The target here is a DUF3194 domain-containing protein from Bacillales, and the sequence shown may be only one domain of it. DUF stands for "domain of unknown function". The binder is a nanobody, a single antibody domain that makes most of its contacts through three loops, CDR1, CDR2 and CDR3. No binding was measured for this account: the structures and the outcomes are all computed.

Target sequence: MKMGEKLKLEEKLMRFAVPALYNKMVETFSAVNLHPHDVQGTVVKDESGFTVTLRFAADFSTSVSAHISFEQADHPDDEVTRFLDDAARKCKSQLISDYYKMIKL

Starting nanobody sequence: EVKLVESGGGLVQPGGSLRLSCAASGSIFSFYFMGWYRQTPGKQRDLVADISIDGRTLYGDSVKGRFTISRDNTKNTVYLQMNSLKPEDTAVYYCYGWLSRRKLYWGQGTQVTVSS

The predicted pose of the binder on its target:
Amino acid sequence: MKMGEKLKLEEKLMRFAVPALYNKMVETFSAVNLHPHDVQGTVVKDESGFTVTLRFAADFSTSVSAHISFEQADHPDDEVTRFLDDAARKCKSQLISDYYKMIKL
Amino acid sequence: EVKLVESGGGLVQPGGSLRLSCAASGSIFSFYFMGWYRQTPGKQRDLVADISIDGRTLYGDSVKGRFTISRDNTKNTVYLQMNSLKPEDTAVYYCYGWLSRRKLYWGQGTQVTVSS
Repeated sequence: MKMGEKLKLEEKLMRFAVPALYNKMVETFSAVNLHPHDVQGTVVKDESGFTVTLRFAADFSTSVSAHISFEQADHPDDEVTRFLDDAARKCKSQLISDYYKMIKL
Repeated sequence: EVKLVESGGGLVQPGGSLRLSCAASGSIFSFYFMGWYRQTPGKQRDLVADISIDGRTLYGDSVKGRFTISRDNTKNTVYLQMNSLKPEDTAVYYCYGWLSRRKLYWGQGTQVTVSS
């Protein structure tokens, strides 16, 4: 296989690029009362899979990332589930923090 | 459009009780936090109570032990049971709801007056 010198890896929205993974993320976040709009998910495809980045907080400045295989993107396994669970926990913690900053006003 | 509507305010004697209700309409999602603020004329507003979607509560020091906040997530409604009311509790009570991120929704307020 031949790769061009200027092959650019492009960040894509998880919802459109990896719908099975996106659906698993929504299910995981919903189980802890988080809305899909509390998180922004993107992926960058490479030759062995995807680098997944989930962003949250009020300004989406907090993020977590993991690399997963093409098979894991189509059929999320225990490793993916653990990554998503950890992301949801961090997102919830940030959501609560953001609320208490706002409510003091 | 999300709208919060308070009810249950009124005039009550010291030592009496009132129950406030606040119903949200127009939101397809439950608020993560709901709560109550109150505004006394000439004073800064203060947090009365809040409650998370998981049922975790927080109370202002002046109302602990006398007020109880609760919610019905299926109706997207929050309640405030106010017992042992004092003249100092006289205020306009505002319901609020917080969906996520940075958006806080407010009701129009309901007057509570405690006087002999």

Residues are numbered straight along each chain, so the nanobody numbers do not follow an antibody numbering scheme.

The site on the target has two parts. One is a helical stretch from Gln94 to Ile103, which offers a largely greasy and aromatic surface: Leu95, Ile96, Tyr99, Tyr100, Met102 and Ile103, with the acidic Asp98 among them. The other is made of loops, namely Asn33 to Asp38, which includes two histidines, and the short run Ala57, Ala58 and Asp59.

In the starting model, all three nanobody loops took part. From CDR1, Phe33 lay against target residues Ile96, Tyr99 and Tyr100, while Tyr32 touched Asn33 and Leu95. From CDR2, Asp50 hydrogen-bonded to Tyr99, and Asp54 paired with Asn33 and the positively charged Lys92. From CDR3, Tyr96 also bonded to Tyr99, Trp98 covered Leu95, Asp98, Tyr99 and Met102, and Leu104 sat against Met102 and Ile103. This starting design was the first "current lead", the reference against which each new candidate was compared.

The first candidate carried two CDR3 mutations, Ser100Thr and Leu104Lys. Once this variant was considered, binding to the target was predicted to decrease relative to the current lead, which therefore stayed as it was. Ser100 had hydrogen-bonded to the target's Asp38, and Thr100 kept that bond. Leu104 had rested on Met102 and Ile103, and Lys104 kept only Met102. A charged lysine probably suits this greasy patch less well than leucine, though the two mutations were not tested apart.

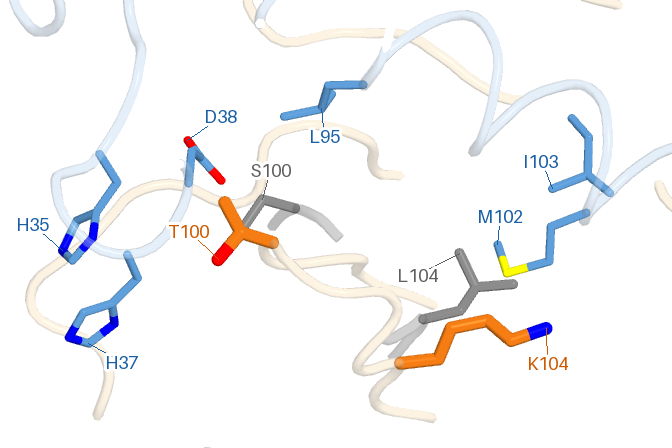
The Ser100Thr and Leu104Lys mutations, with the old side chains in gray, the new ones in orange and target residues including Asp38, Met102 and Ile103 in blue. Each close-up shows one of several predicted models, with close polar atoms joined by dashes; some don't hold up in repeat predictions, and the text doesn't count them.

The next candidate combined Phe33Tyr in CDR1 with Leu104Trp in CDR3. Put simply, the pair was predicted to make this binder stick to the target less tightly, and the current lead was kept. Tyr33 still met target residues Tyr99 and Tyr100 but no longer touched Ile96. Trp104 kept Met102 and Ile103 and added Tyr99, and the nanobody's Arg102 gained contact with Met102. Elsewhere, Phe29 let go of His35 and Tyr32 let go of Asn33. One possible reason is that the extra hydroxyl on Tyr33 fitted poorly beside a greasy residue, but the pair cannot show which mutation mattered more.

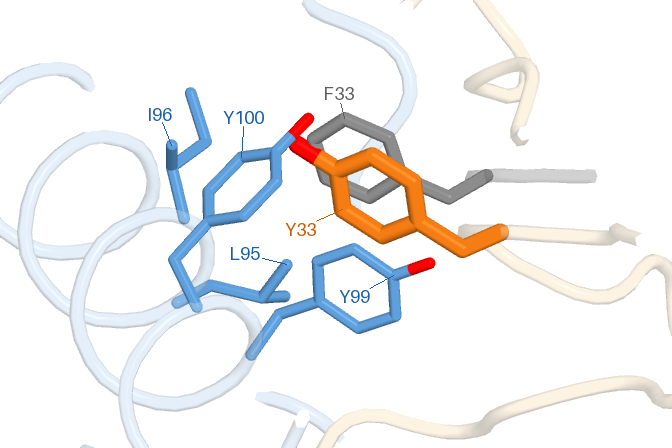
The Phe33Tyr mutation beside target residues Ile96, Tyr99 and Tyr100.

Then came a single CDR3 mutation, Arg101Tyr. If you made it in this binder, binding to the target was predicted to go up, so this candidate became the current lead. Arg101 had touched only the target's Phe60. Tyr101 lay against Ala57, Ala58, Leu95 and Asp98, and it also hydrogen-bonded to Asp98 and to the backbone of Gln94. Tyrosine probably suited this spot because it has both an aromatic ring for the greasy neighbors and a hydroxyl for the polar ones.

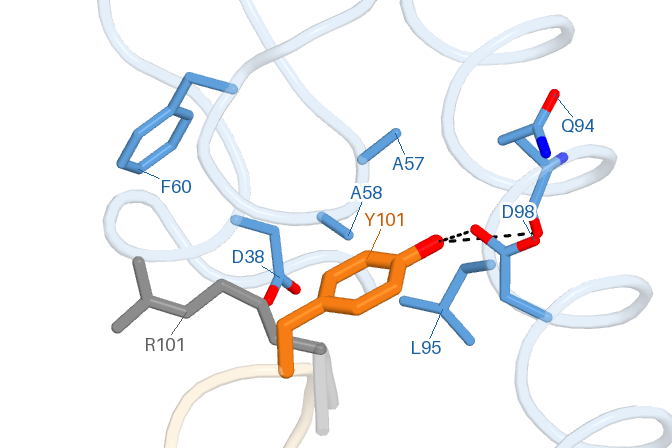
The Arg101Tyr mutation among target residues Ala57, Ala58, Gln94, Leu95 and Asp98.

With Tyr101 in place, the next mutation was Asp54Phe, in CDR2. Once it was considered, binding was predicted to decrease relative to the current lead, and the mutation was not carried forward. Asp54 had hydrogen-bonded to the target's Asn33 and formed a salt bridge with Lys92. Phe54 made neither interaction and merely leaned on Lys92. Tyr32 did gain a hydrogen bond to the backbone of the target's Val32. The likely cost was the loss of a negative charge facing a positive one.

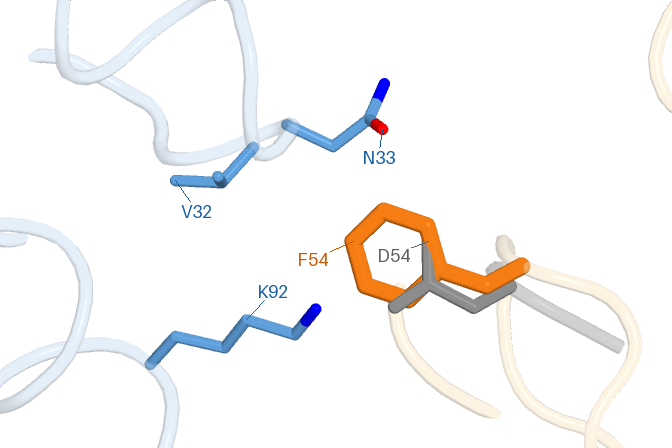
The Asp54Phe mutation near target residues Val32, Asn33 and Lys92.

Attention now moves to CDR1 and the mutation Tyr32Ile. Put simply, it was predicted to make this binder stick to the target less tightly, so Tyr32 stayed. The tyrosine had touched Asn33 and Leu95 on the target, whereas Ile32 reached only Asn33. Phe29 picked up Pro36, but two hydrogen bonds disappeared, one from Asp50 to Tyr100 and one from Asp54 to Asn33. Isoleucine is smaller and has no ring, which may be why it covered less of the site.

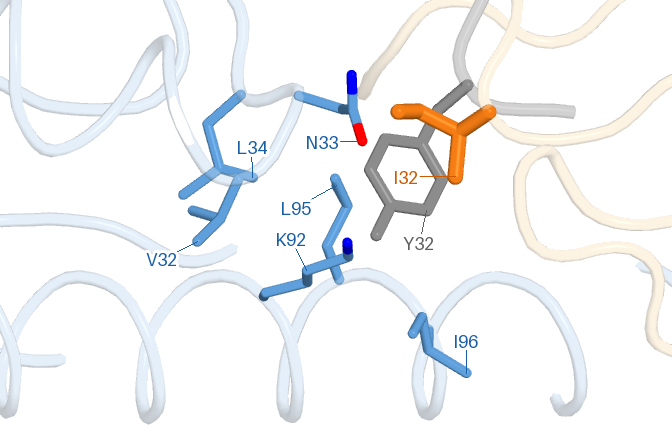
The Tyr32Ile mutation near target residues Asn33 and Leu95.

The following candidate brought Asp54Phe back, this time together with Ser100Gly in CDR3. If you made both mutations in this binder, binding was predicted to go up, and the pair was carried forward as the current lead. Phe54 now touched Asn33, Lys92, Leu95 and Ile96, a wider footing than when it was tried alone. Gly100 gave up the hydrogen bond to Asp38 and kept only slight contact there. In CDR1, Phe29 gained Pro36, the backbone of Ser30 bonded to His35, and Tyr32 exchanged Asn33 for Leu34. Since Asp54Phe alone had been predicted to weaken the same lead, the glycine appears to matter in this setting. Ser100Gly was never tried by itself, however, so the gain belongs to the pair.

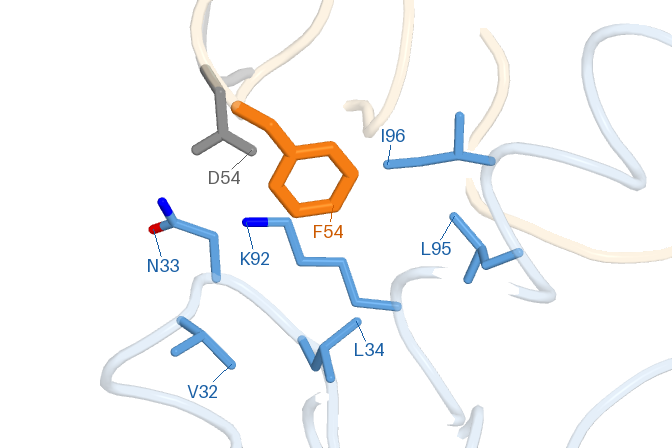
The Asp54Phe mutation near target residues Asn33, Lys92, Leu95 and Ile96.

Position 54 changed again in the next candidate, through Phe54Thr. Once this variant was considered, binding was predicted to increase relative to the current lead, and Thr54 was carried forward. The contacts at this position don't explain that result: Phe54 had touched four target residues, and Thr54 only grazed Asn33. Other changes were mixed. The framework residue Leu47 reached Ile103 and Lys103 in CDR3 settled against His37, while Asp50 lost a hydrogen bond to Tyr100. A plausible inference is that a small, polar residue suited this edge of the site better than a large greasy one.

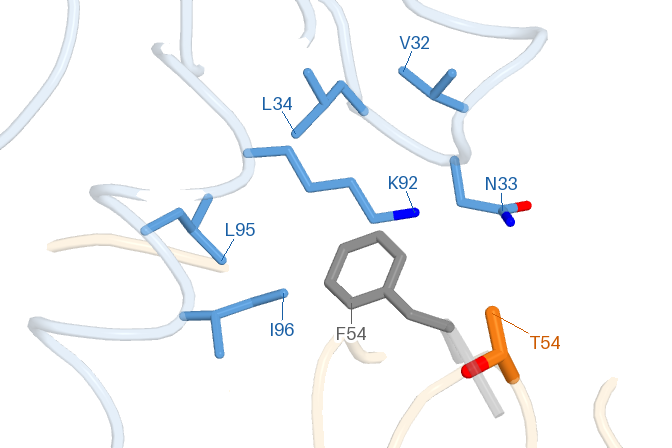
The Phe54Thr mutation near target residues Asn33, Lys92, Leu95 and Ile96.

The next candidate joined Phe33Asn in CDR1 to Arg102Lys in CDR3. Put simply, the pair was predicted to make this binder stick to the target far less tightly, and neither mutation was kept. Phe33 had covered Ile96, Tyr99 and Tyr100. Asn33 on the nanobody touched Tyr99 and hydrogen-bonded to Tyr100, but it lost Ile96. Arg102 had held a salt bridge with the target's Asp59, and Lys102 held no lasting contact. The whole nanobody also moved on the target, and Ile53 came away from the target's own Asn33. Putting a small polar side chain where a greasy ring had been is a likely contributor, though the pair leaves the shares unsettled.

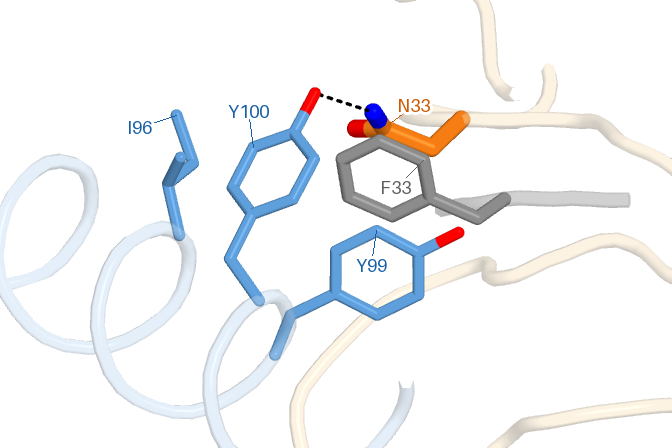
The Phe33Asn mutation beside target residues Ile96, Tyr99 and Tyr100.

Trp98Phe came next, near the middle of CDR3. If you made this mutation, binding to the target was predicted to go down by a large margin, so Trp98 remained. The contacts hardly account for it: Trp98 had touched Leu95, Tyr99 and Met102, and Phe98 touched the same three. The only listed loss was Leu47's contact with Ile103. Phenylalanine is smaller than tryptophan, so it may have covered those residues less fully.

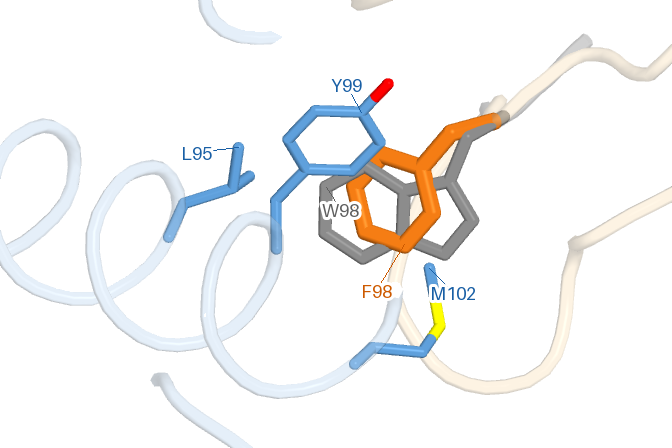
The Trp98Phe mutation against target residues Leu95, Tyr99 and Met102.

The neighboring CDR3 residue was altered in the following candidate, by Leu99Ile. Once it was considered, binding was predicted to decrease greatly relative to the current lead, which was unchanged. Leu99 had met the target's His37 in two ways, through a backbone hydrogen bond and through its side chain. Ile99 kept the first and lost the second. Phe29 also left Pro36, Arg102 lost its salt bridge with Asp59, and Lys103 left His37. Leucine and isoleucine are equally greasy and equal in size, so the difference probably lay in their shape.

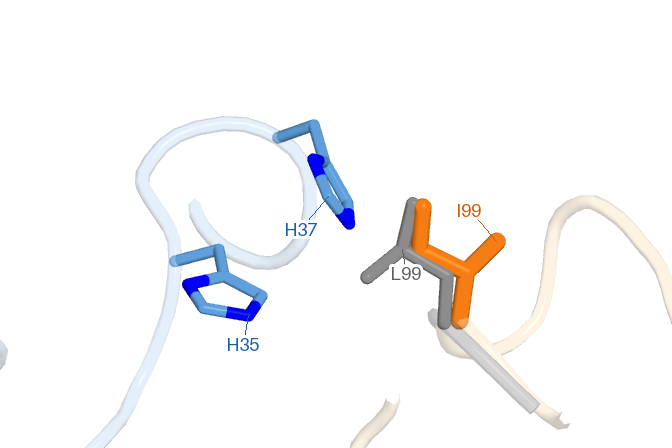
The Leu99Ile mutation near target residues His35 and His37.

Tyr101Arg then restored the starting residue at position 101, but in a nanobody that now carried Thr54 and Gly100. Put simply, it was predicted to make this binder stick to the target far less tightly, and Tyr101 stayed. The tyrosine had touched Ala57, Ala58, Leu95 and Asp98 and hydrogen-bonded to Asp98. Arg101 kept only Ala58 and bonded to the backbone of His37 instead. Arg102 lost its salt bridge with Asp59, and Lys103 lost His37. Arginine has no aromatic ring to spread over the alanines and leucine, which probably counted against it.

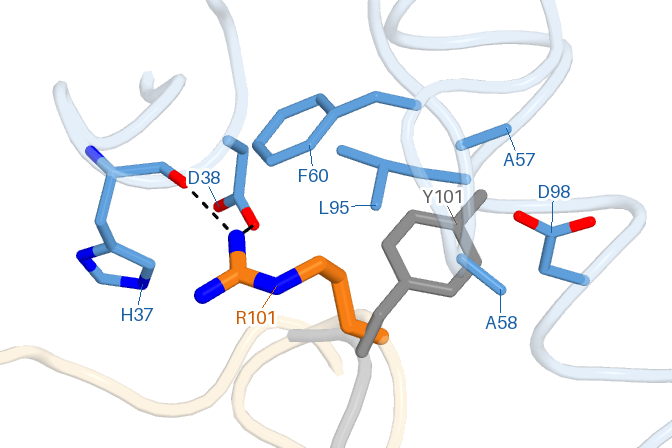
The Tyr101Arg mutation among target residues His37, Ala57, Ala58, Leu95 and Asp98.

A subtler mutation at the same position was Tyr101Phe, which removes just the hydroxyl group. If you made it, binding was predicted to go down, again by a large margin, and the tyrosine was retained. Phe101 still touched Ala57, Ala58, Leu95 and Asp98, and it added Asp38 and Gln94, along with a backbone hydrogen bond to Asp38. What it lost was the side-chain hydrogen bond to Asp98. That suggests the hydroxyl matters here as well as the ring.

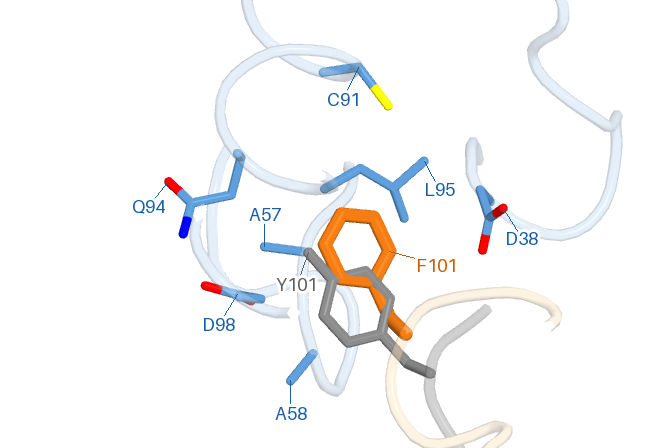
The Tyr101Phe mutation among target residues Asp38, Ala57, Ala58, Gln94, Leu95 and Asp98.

The next candidate paired Ser30Gln in CDR1 with Arg102Asn in CDR3. Once this variant was considered, binding was predicted to stay about level with the current lead, so no change was carried forward. Gln30 kept the backbone hydrogen bond to His35, as might be expected when only the side chain differs. Asn102 lost the salt bridge with Asp59 and found no lasting replacement. The salt bridge may therefore add little, although a small gain at one position could have hidden a small loss at the other.

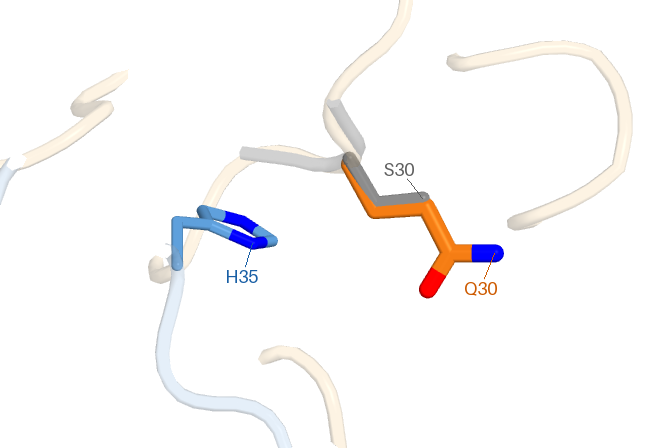
The Ser30Gln mutation near target residue His35.

In CDR2, the following mutation was Asp50Leu. Put simply, it was predicted to make this binder stick to the target far less tightly, and Asp50 was kept. The aspartate had hydrogen-bonded to Tyr99 and rested against it. For the leucine variant, the modelling did not settle on a trustworthy arrangement, so no new contacts can be described. Leucine's side chain cannot form a hydrogen bond, which may be part of the reason.

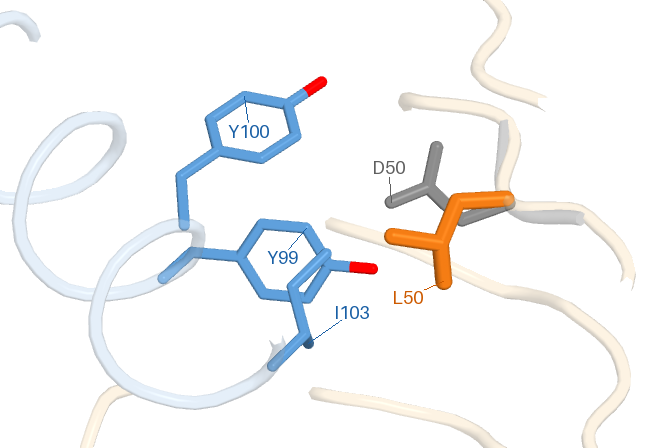
The Asp50Leu mutation, laid onto the earlier design's pose, near target residues Tyr99, Tyr100 and Ile103.

Lys103Ile altered the far end of CDR3. If you made this mutation, binding was predicted to go down sharply, and the lysine stayed. Lys103 had only lain against the target's His37, and the isoleucine variant gave no dependable model of the complex. One modest contact does not explain so large a predicted loss. The mutation does trade a long, charged side chain for a shorter, greasy one.

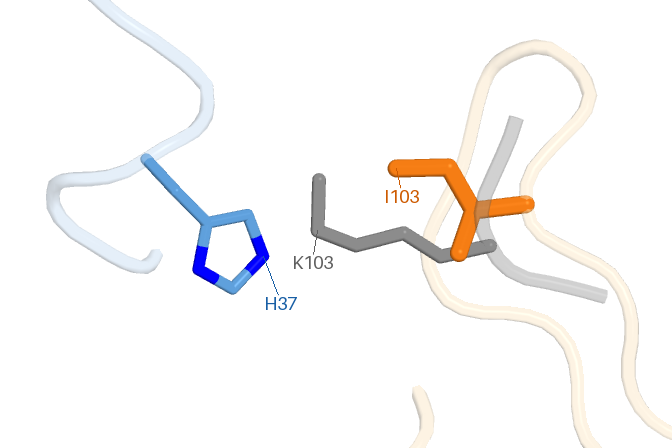
The Lys103Ile mutation, laid onto the earlier design's pose, near target residue His37.

At the start of CDR3, the next mutation was Tyr96Pro. Once it was considered, binding was predicted to decrease relative to the current lead, and it was not adopted. Tyr96 had hydrogen-bonded to the target's Tyr99 and rested against it, while Pro96 had no lasting contact with the target. Asp50 lost its own hydrogen bond and contact with Tyr99 too. In the framework, Tyr37 gained contact with Ile103 as Leu47 lost it. Proline's side chain cannot form a hydrogen bond, which fits the loss at Tyr99.

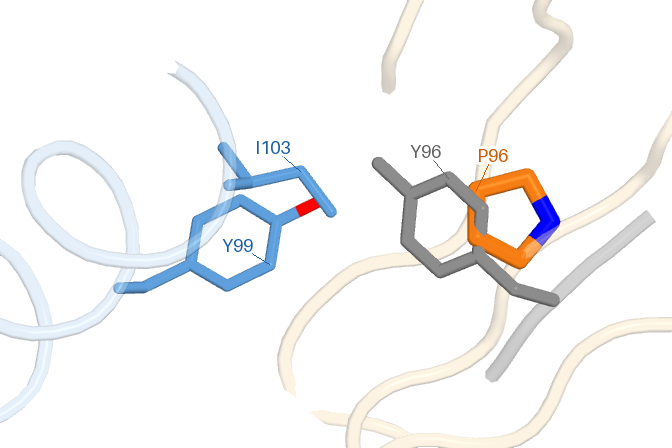
The Tyr96Pro mutation near target residues Tyr99 and Ile103.

Another double candidate joined Tyr32Lys in CDR1 to Leu99Phe in CDR3. Put simply, the pair was predicted to make this binder stick to the target far less tightly, and the current lead stood. By this stage Tyr32 touched Leu34, His35, Asp38 and Leu95, with hydrogen bonds to Asp38 and to the backbone of His35. Leu99 met His37 through both its side chain and its backbone. The variant gave no reliable placement on the target, so its contacts are unknown. Lysine lacks tyrosine's aromatic ring, a possible factor, but the two mutations cannot be separated.

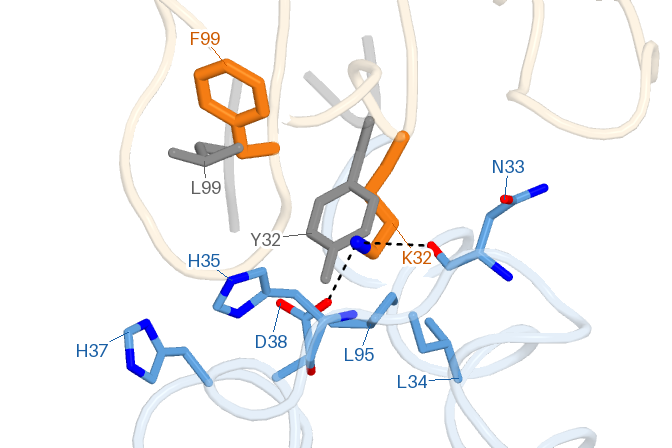
The Tyr32Lys and Leu99Phe mutations near target residues Leu34, His35, His37, Asp38 and Leu95.

Tyr96His returned to the first part of CDR3. If you made this mutation, binding to the target was predicted to stay about where it was, and the current lead was left unchanged. His96 kept the hydrogen bond to the target's Tyr99 but not the broader contact with it, and Leu47 lost Ile103. Keeping that hydrogen bond is a likely reason why histidine was predicted to do better here than proline.

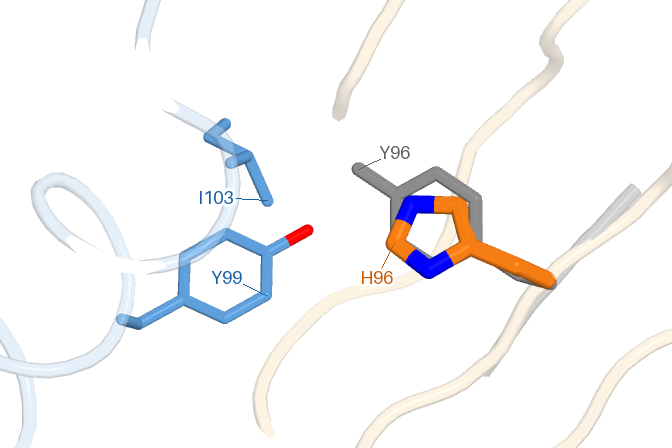
The Tyr96His mutation near target residues Tyr99 and Ile103.

With every candidate told, the best overall was the one that introduced Phe54Thr. It differs from the starting nanobody at three positions, Asp54Thr, Ser100Gly and Arg101Tyr, and it was predicted to bind far better than the start.

Best nanobody sequence: EVKLVESGGGLVQPGGSLRLSCAASGSIFSFYFMGWYRQTPGKQRDLVADISITGRTLYGDSVKGRFTISRDNTKNTVYLQMNSLKPEDTAVYYCYGWLGYRKLYWGQGTQVTVSS

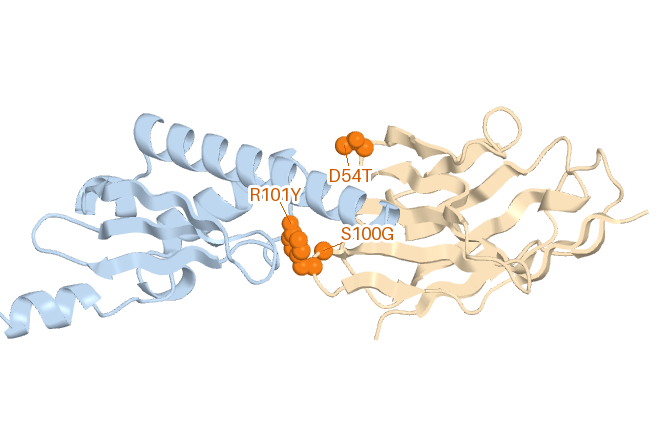
The whole modelled complex, with the target in pale blue, the nanobody in pale orange and the side chains that differ from the start shown as orange spheres.

What does this target want from a binder? The predictions favor aromatic side chains over the helical surface, some of them able to hydrogen-bond. Tyrosine at position 101 is the clearest case, since both the ring and the hydroxyl seem to be needed beside Ala57, Ala58, Leu95 and Asp98. Tryptophan at 98 was favored even over phenylalanine. Position 96 seems to want a side chain that can hydrogen-bond to Tyr99: tyrosine and histidine were predicted about equal, and proline worse. Tyrosine was also favored at 32, where isoleucine was predicted worse and lysine was tried only in a pair. Phenylalanine at 33 and leucine at 104 look best left alone, but their replacements were all tested in pairs.

Three other positions tolerated little change. Aspartate at 50 was favored opposite Tyr99, leucine at 99 against His37, and lysine at 103 near the same histidine, though the reason for the lysine is unclear.

At 54, threonine was favored over phenylalanine once glycine was at 100, but aspartate was never tested beside that glycine. The benefit of the glycine itself was seen only together with a change at 54. Positions 30 and 102 seemed forgiving when changed together, so the salt bridge to Asp59 may be dispensable.

The predictions advise against greasy side chains in place of Asp50 or Lys103, and against trimming the CDR3 aromatics. They also show that counting contacts can mislead, because Thr54 was favored with fewer contacts and Phe101 disfavored with more.